Q: The target is a DRBM domain-containing protein from Pleocyemata: MKAESNFPFQSTEPVKVPNPAKQVPEGAASMHPVMVLHQMKPGLLYNTNQTTRDNKSFFTVTADIDGKEFSGKGTNVKKAKFFLANTAILGLYGVESTFEISA

The starting nanobody, numbered sequentially like the target: EVQLVESGGGLVQAGGSLRLFCAASGFTVSEYNMAWLRQAPGKRREWVALITIGGNTHYADSVKDRFTISRDNAKNTVSLQMNSLKPEDTAIYFCARDFGEGYGLWGQGTQVTVSS

Here is the predicted structure of the unmutated complex.
């Protein structure tokens, strides 16, 4: 039996307008990645979806940033948003985060 | 059990090409952000390439236009095509899932050595 992934994305109005040239904050690698992302993209809108697979609930957070979709997945919205932001700041700004999230 | 196994490394002359493979088990690669990182002896591990859950790709400036990350969902693998290799690309290359602090590098990595 194949478990089909059901990730209906709740549609929100993602921010599509490029920000003016902003500088990556000093010390960005040690900052919370969500904070870094919000400083670079104020007003960024996130879509959150919950799905169940093999009797476990997962949260998927997505955002469209500069015409590219980023996502994160986790056992709660906070972790999903963290992984989205961690990935986005790496791909967009070259920031390799060393920030550790607590359980 | 989550496992990543890198392969495809070797010795190549400058200007040459290699293709690295990362076989994943215990999870589906298309459900996670996946990355390649590298570490030269005595140096800090550095990011190389990223493929997002949605399939968008991103690269470090030092490898942009020379390296291509891709994934094969049928084989549950991620690969890194490396062209126009330079001696400074010499490193152990690691495949990573969610390259944040939640998970480190999996497996032993694969050595790439570029001779002049």
């Amino acid at each position: 039996m194949k478990a089909e992934s059901n990730f209906p994305f709740q549609s929100t109005e993602p921010v599509k307008v490029p920000n003016p040239a902003k500088q990556v904050p000093e010390g960005a690698a040690s900052m919370h990645p969500v904070m870094v992302l919000h400083q670079m993209k104020p007003g960024l809108l996130y879509n959150t979806n919950q799905t169940t697979r093999d009797n476990k609930s997962f949260f998927t957070v997505t955002a469209d940033i500069d015409g590219k979709e980023f996502s994160g997945k986790g056992t709660n919205v906070k972790k999903a948003k963290f992984f989205l932001a961690n990935t986005a700041i790496l791909g967009l700004y070259g920031v390799e985060s060393t920030f550790e999230i607590s359980a | 059990e989550v496992q990543l196994v890198e392969s495809g490394g070797g010795l190549v002359q400058a200007g040459g090409s290699l293709r690295l493979f990362c076989a994943a088990s215990g999870f589906t690669v298309s459900e996670y952000n996946m990355a390649w990182l590298r570490q030269a002896p005595g140096k800090r591990r550095e990011w190389v390439a990223l493929i997002t859950i949605g399939g968008n790709t991103h690269y470090a400036d030092s490898v942009k236009d020379r390296f291509t990350i891709s994934r094969d969902n049928a084989k549950n693998t991620v690969s890194l095509q490396m062209n126009s290799l330079k001696p400074e690309d010499t490193a152990i290359y690691f495949c990573a899932r969610d390259f944040g602090e939640g998970y480190g590098l999996w497996g032993q990595g694969t050595q790439v050595t570029v001779s002049s």

A: All structures and changes in binding described here are computed, not measured.

Q: The binder's I53, in CDR2, rests against target S71. What does I53->V do to affinity?

A: It lowers predicted affinity sharply, leaving no reliable pose. Valine is only one carbon smaller, and the contacts don't explain so large an effect.

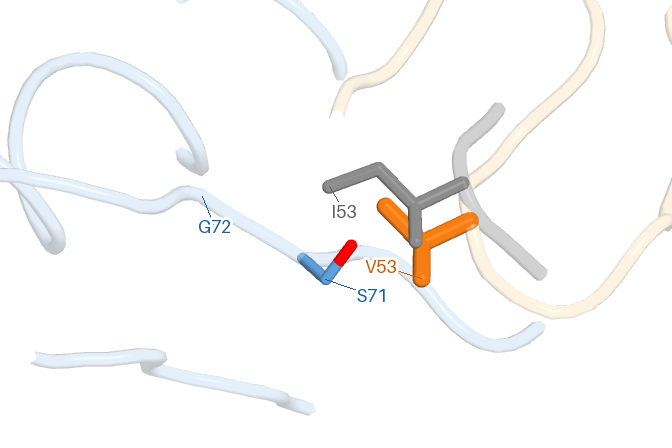
I53->V beside target S71 and G72, with the old side chain gray, the new one orange and target residues blue. In every panel, a dashed line is a polar contact in that particular model; the text counts only contacts that most of the models share.

Q: In CDR2, L50 touches target T87, I53 touches S71, and H58 lies against K68, F70 and G91, hydrogen-bonding to G91's backbone. Is L50->V/I53->N/H58->N stronger, weaker or unchanged?

A: Much weaker in the prediction, with no dependable placement. Smaller side chains may loosen the packing, but the mutations can't be judged separately.

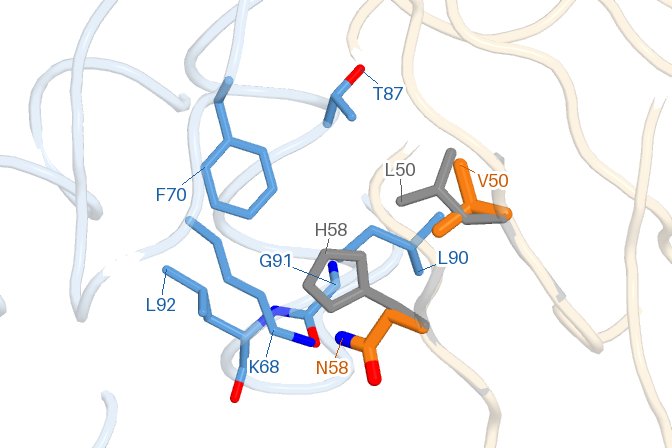
L50->V and H58->N on the earlier pose, near target F70, T87 and G91.

Q: The binder's T52 contacts target F70, near the contacts made by I53 and H58. Does T52->Y/I53->F/H58->F make a better or worse binder?

A: A far worse one, as modelled, and its position is uncertain. The added rings may crowd CDR2, and phenylalanine cannot make histidine's hydrogen bond.

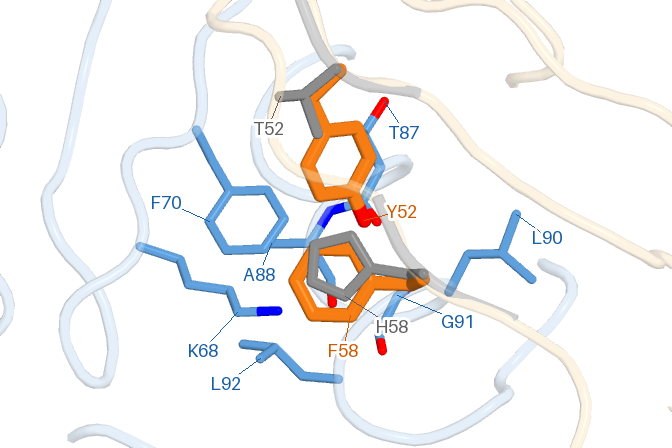
T52->Y and H58->F on the earlier pose, near target K68, F70 and G91.

Q: The binder's N56 hydrogen-bonds to target E69's backbone, while G100 in CDR3 grazes target N86. Would N56->R/G100->E hurt its grip?

A: Yes, predicted binding drops steeply and no clear pose emerges. Glutamate may be too big for glycine's place, though either mutation could be responsible.

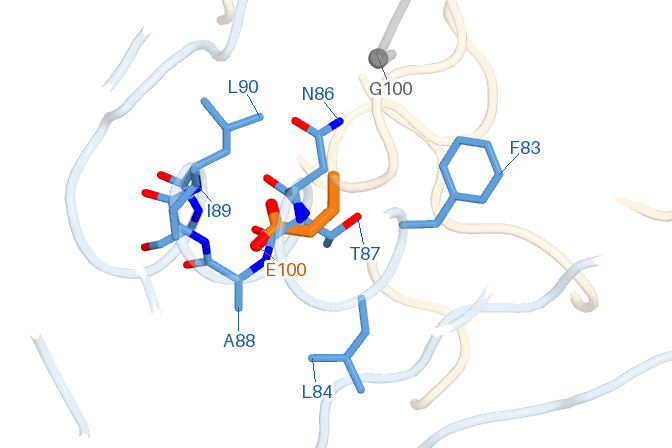
G100->E on the earlier pose, near target F83, N86 and T87.

Q: What does H58->N/G100->H do to affinity, replacing the binder's histidine at target G91 and its glycine by N86?

A: Computed affinity falls a long way, without a trustworthy pose. Lost ring packing at 58 or added bulk at 100 could contribute.

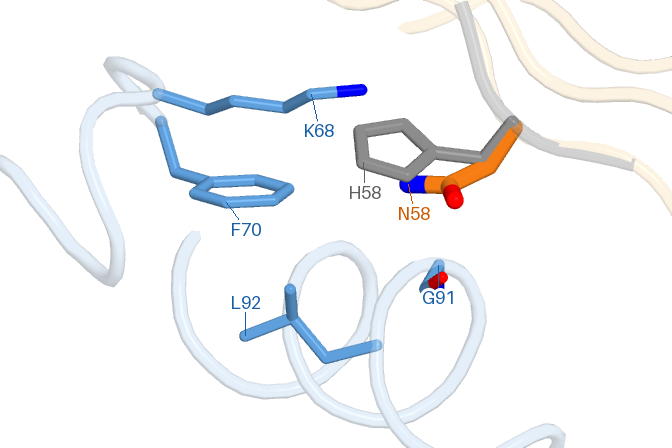
H58->N on the earlier pose, near target K68, F70 and G91.

Q: In CDR3, F99 leans on target L90, while G102 and Y103 make no lasting contact. Where does F99->L/G102->K/Y103->V fall: stronger, weaker or unchanged?

A: Stronger, by prediction, so it becomes the current lead. L99 keeps the L90 contact and gains a backbone hydrogen bond to target N86. K102 lies against target E100, while V103 has no steady partner. The loop may sit better, with lysine suiting its acidic neighbor, but the credit can't be divided.

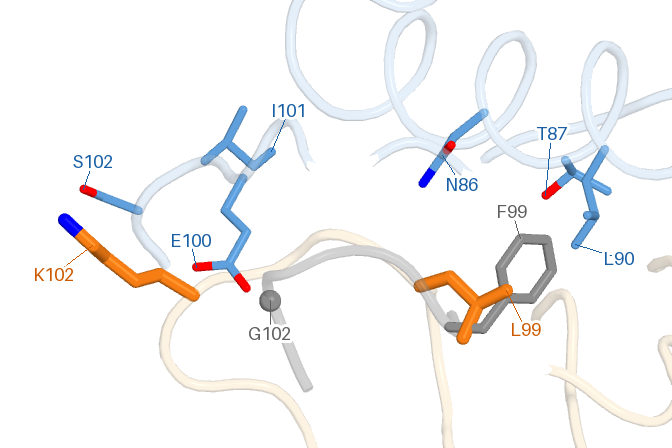
F99->L and G102->K near target N86, L90 and E100.

Q: N33, in the binder's CDR1, hydrogen-bonds to target S71's backbone and to T87, which it also lies against. Is the current lead better or worse with N33->L?

A: Much worse in the model, with no settled pose. Leucine is similar in size but lacks the amide, suggesting those hydrogen bonds matter.

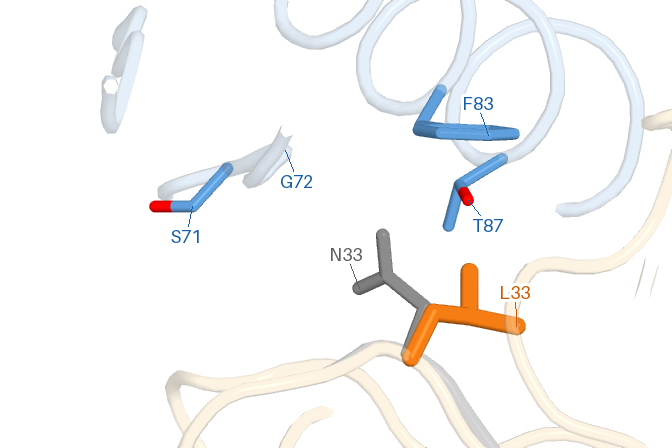
N33->L on the earlier pose, near target S71 and T87.

Q: The binder's L50 touches target T87, and its E101 has no consistent contact. Would L50->R/E101->F weaken binding?

A: Yes, a large loss is predicted, and the placement is unreliable. Arginine may bury a charge where leucine fitted, though phenylalanine's part is unknown.

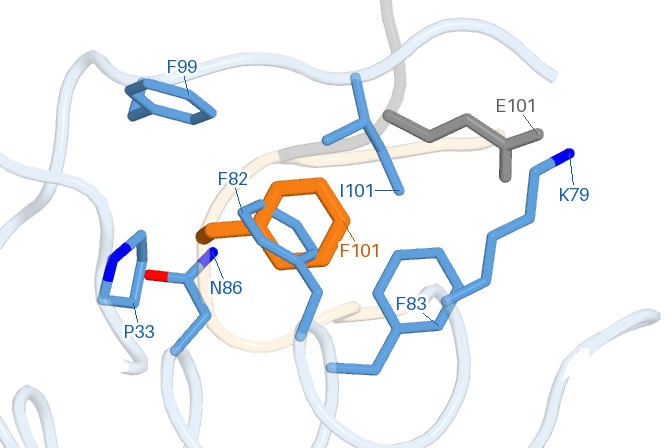
E101->F on the earlier pose, near target F82, F83 and N86.

Q: The binder's N56 now only brushes target K68 and E69, and K102 meets target E100. How does N56->R/K102->L affect affinity?

A: Expected affinity plunges, with no convincing pose. Removing the positive charge beside target E100 is a possible cause, but it isn't tested alone.

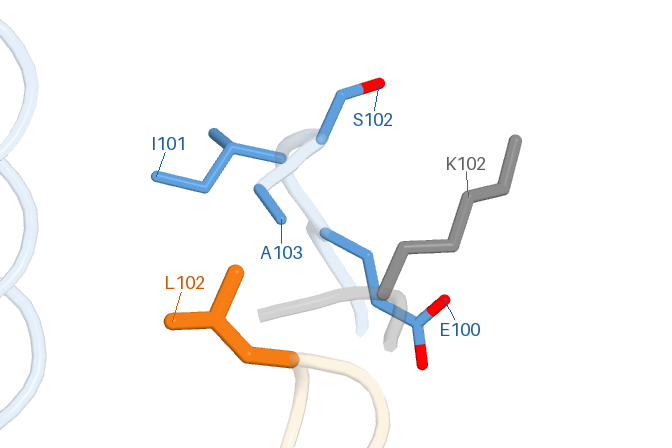
K102->L on the earlier pose, near target E100 and I101.

Q: In CDR1, E31 forms a salt bridge with target K73, which Y32 also touches. The binder's H58 still bonds to target G91. Is E31->Y/Y32->I/H58->L stronger, weaker or the same?

A: Far weaker, as computed, and the pose is doubtful. Giving up both a salt bridge and a hydrogen bond plausibly contributes.

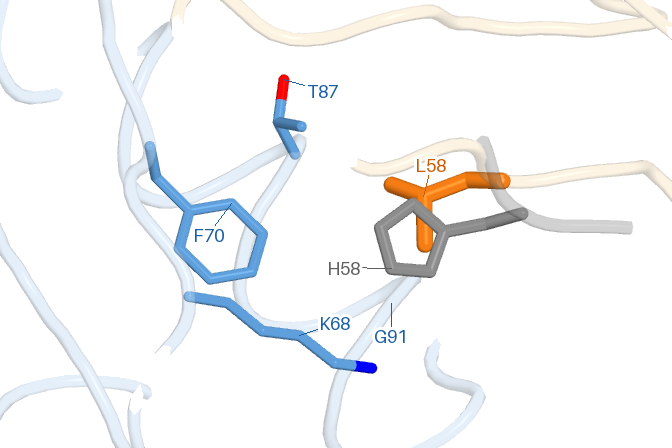
H58->L near target K68, F70 and G91.

Q: The binder's N33 bridges target S71 and T87, while E101 still lacks a partner. Is N33->S/E101->D a better binder or a worse one?

A: It is predicted to be much worse, with no firm placement. Serine may be too short to bridge both residues, but the aspartate could matter too.

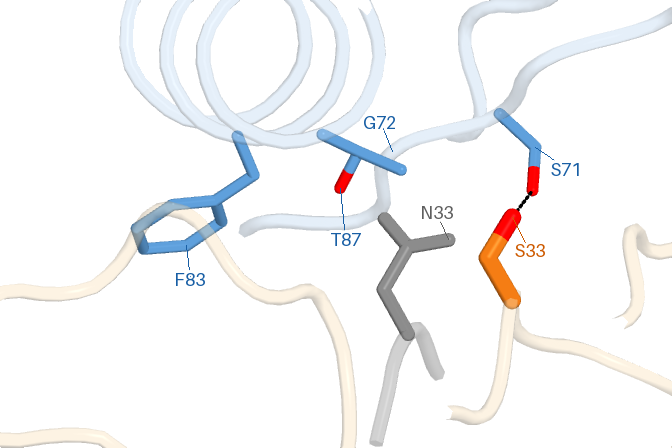
N33->S near target S71 and T87.

Q: The binder's N56 skims target K68 and E69, and G100 skims F82 and N86. Would N56->R/G100->S hurt the grip?

A: No, modelled binding improves, and this becomes the current lead. R56 lies along target K68 and hydrogen-bonds to E69's backbone. S100 contacts target F82 and hydrogen-bonds to target E100, as the binder's E101 backbone now does too. A small hydroxyl may anchor the loop without crowding it. N56->R also appeared in mutants that fared badly, so its companions seem to matter.

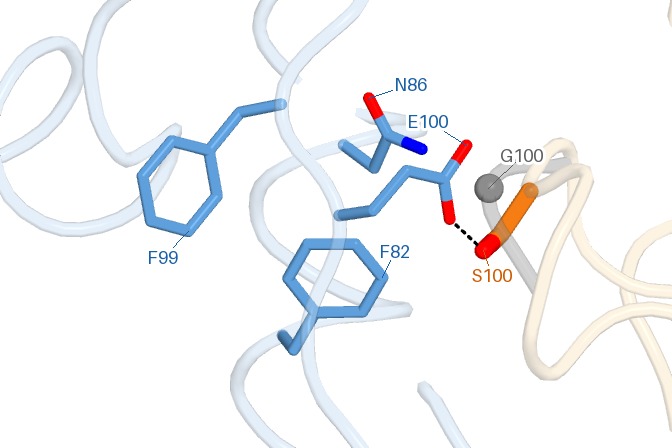
G100->S near target F82, N86 and E100.

Q: The binder's N33 keeps its bonds to target S71 and T87, and L99's backbone bonds to N86. What happens to affinity with N33->D/L99->I?

A: It drops heavily in the prediction, with no credible pose. Aspartate cannot donate hydrogen bonds as asparagine does, and isoleucine's branching might disturb the loop.

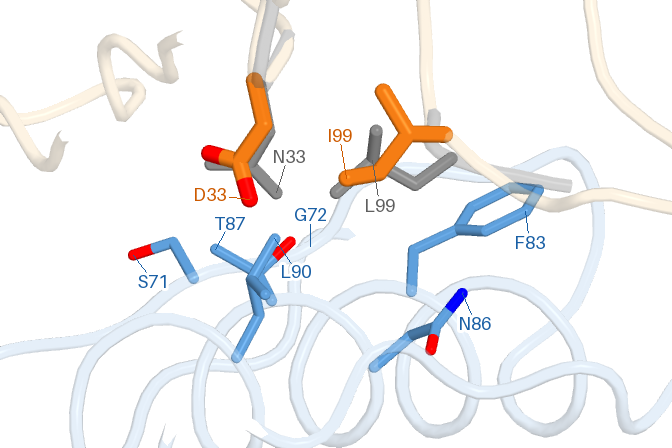
N33->D and L99->I on the earlier pose, near target S71, N86 and T87.

Q: The binder's I53 now touches target S71 and G72. On the current lead, is I53->V stronger, weaker or unchanged?

A: Stronger, as predicted, and it is carried forward. V53 keeps only the S71 contact. The same mutation did badly in the starting design, so its effect evidently depends on the rest of the binder; the contacts don't show why.

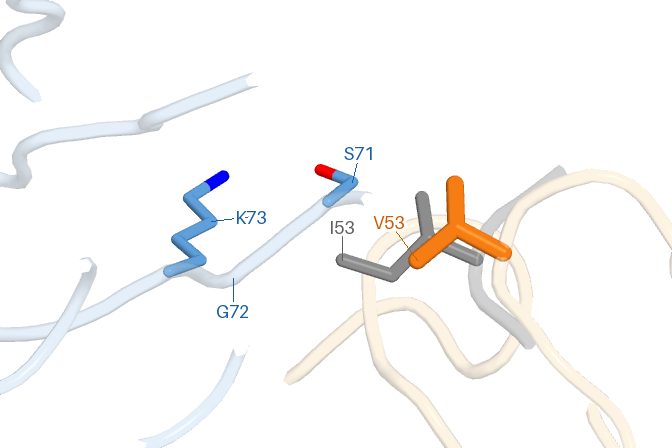
I53->V near target S71, G72 and K73.

Q: Does N33->R, replacing the binder's link to target S71 and T87, make it better or worse?

A: Far worse by computation, leaving the pose unresolved. Arginine can donate hydrogen bonds but is probably too long for this site.

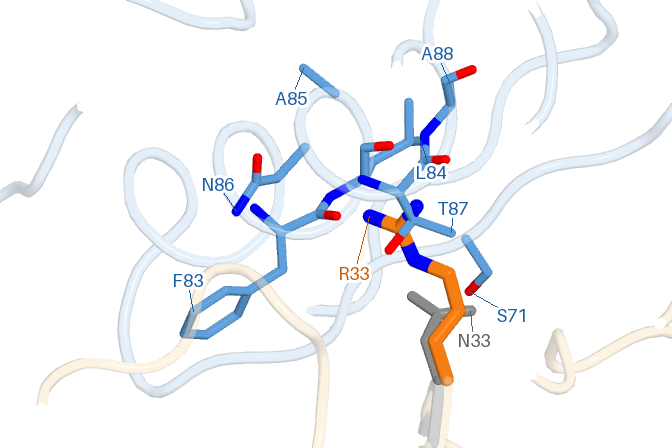
N33->R on the earlier pose, near target S71, F83 and T87.

Q: The binder's T28 in CDR1 grazes target R53, N33 bonds to S71 and T87, and R56 lies against the like-charged K68. Would T28->Y/N33->S/R56->Y weaken its hold?

A: Yes, predicted binding is much weaker. Y56 lies against target K68, F70 and G91, bonding to G91's backbone, and T52 gains contact with F70. But Y28 finds no stable partner, V103 loses target F82, and S33 touches T87 without either of asparagine's hydrogen bonds. Those losses may outweigh the new packing.

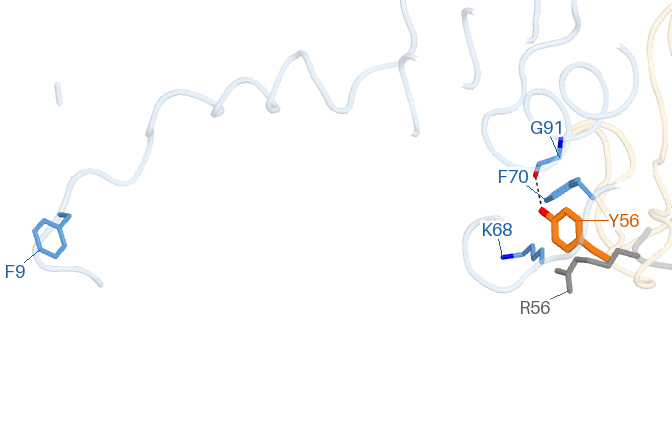
R56->Y near target K68, F70 and G91.

Q: The binder's D98, in CDR3, contacts target F83, with N33 at S71 and T87 and R56 at K68. What does N33->R/R56->M/D98->L do to affinity?

A: It greatly lowers modelled affinity, with no secure pose. N33->R alone already does that, so little can be inferred about the other mutations.

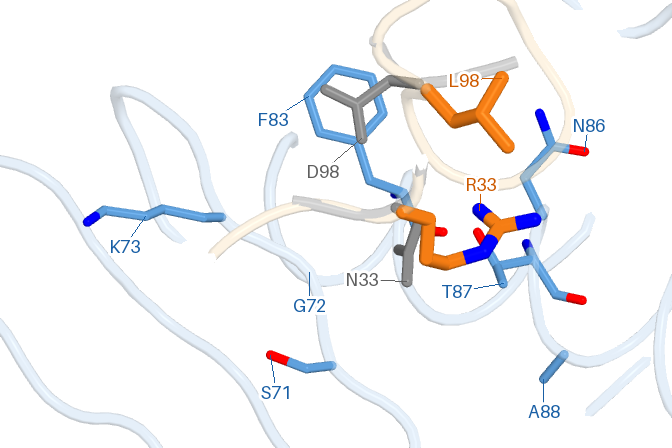
N33->R and D98->L on the earlier pose, near target S71, F83 and T87.

Q: The binder's E101 bonds through its backbone to target E100, despite their like charges. Is E101->D stronger, weaker or unchanged?

A: Much weaker in the prediction, and the placement is unclear. The shorter side chain might alter the loop's shape, but the contacts offer no clear explanation. This also means the earlier N33->S/E101->D loss can't be pinned on serine.

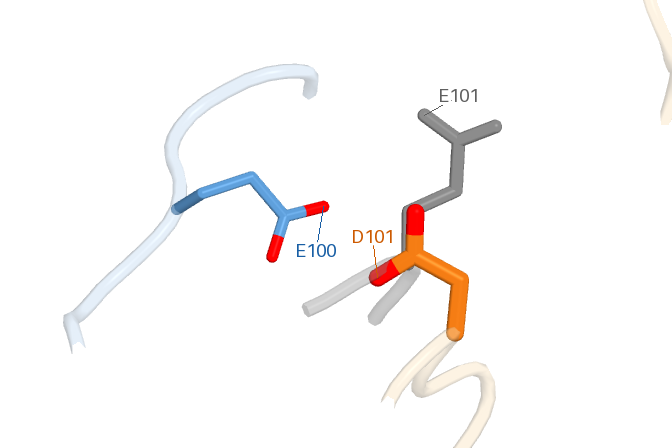
E101->D on the earlier pose, beside target E100.

Q: Which design is best overall?

A: The one carrying I53->V/N56->R/F99->L/G100->S/G102->K/Y103->V, predicted to bind far better than the start, with a confidently modelled interface: EVQLVESGGGLVQAGGSLRLFCAASGFTVSEYNMAWLRQAPGKRREWVALITVGGRTHYADSVKDRFTISRDNAKNTVSLQMNSLKPEDTAIYFCARDLSEKVGLWGQGTQVTVSS

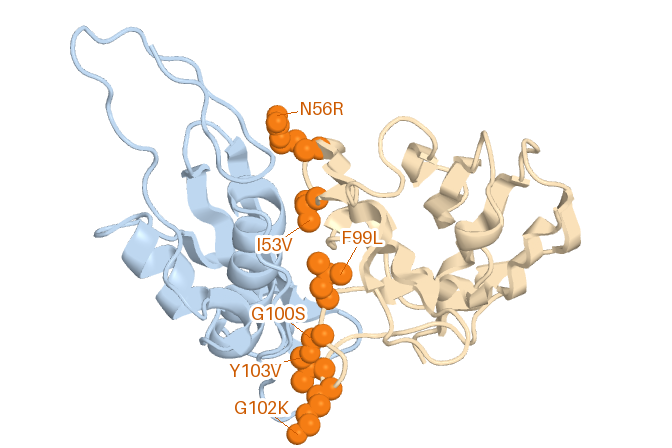
The final complex, with the target pale blue, the binder pale orange and side chains that differ from the start as orange spheres.

Q: What does this target want from a binder?

A: The predictions favor asparagine at binder position 33, linking the target's strand at S71 to its helix at T87. Every mutant replacing it fares badly. They also favor keeping E31 and Y32 at target K73, L50 at T87, H58 at G91 and D98 at F83, though these are only changed in combinations. Framework W47, against target L90 and E96, goes untested.

In CDR3, the favored arrangement has leucine at 99, its backbone bonding to target N86, and a small polar serine at 100. Glutamate at 101 and lysine at 102 join that serine around target E100, while valine at 103 meets the target's hydrophobic F82, F83, I101 and A103. Valine at 53 and arginine at 56 suit this design but not every background.

The predictions argue against replacing the binder's N33 or shortening its E101 and, less certainly, against bulk at its position 100 or several aromatic substitutions at once in CDR2.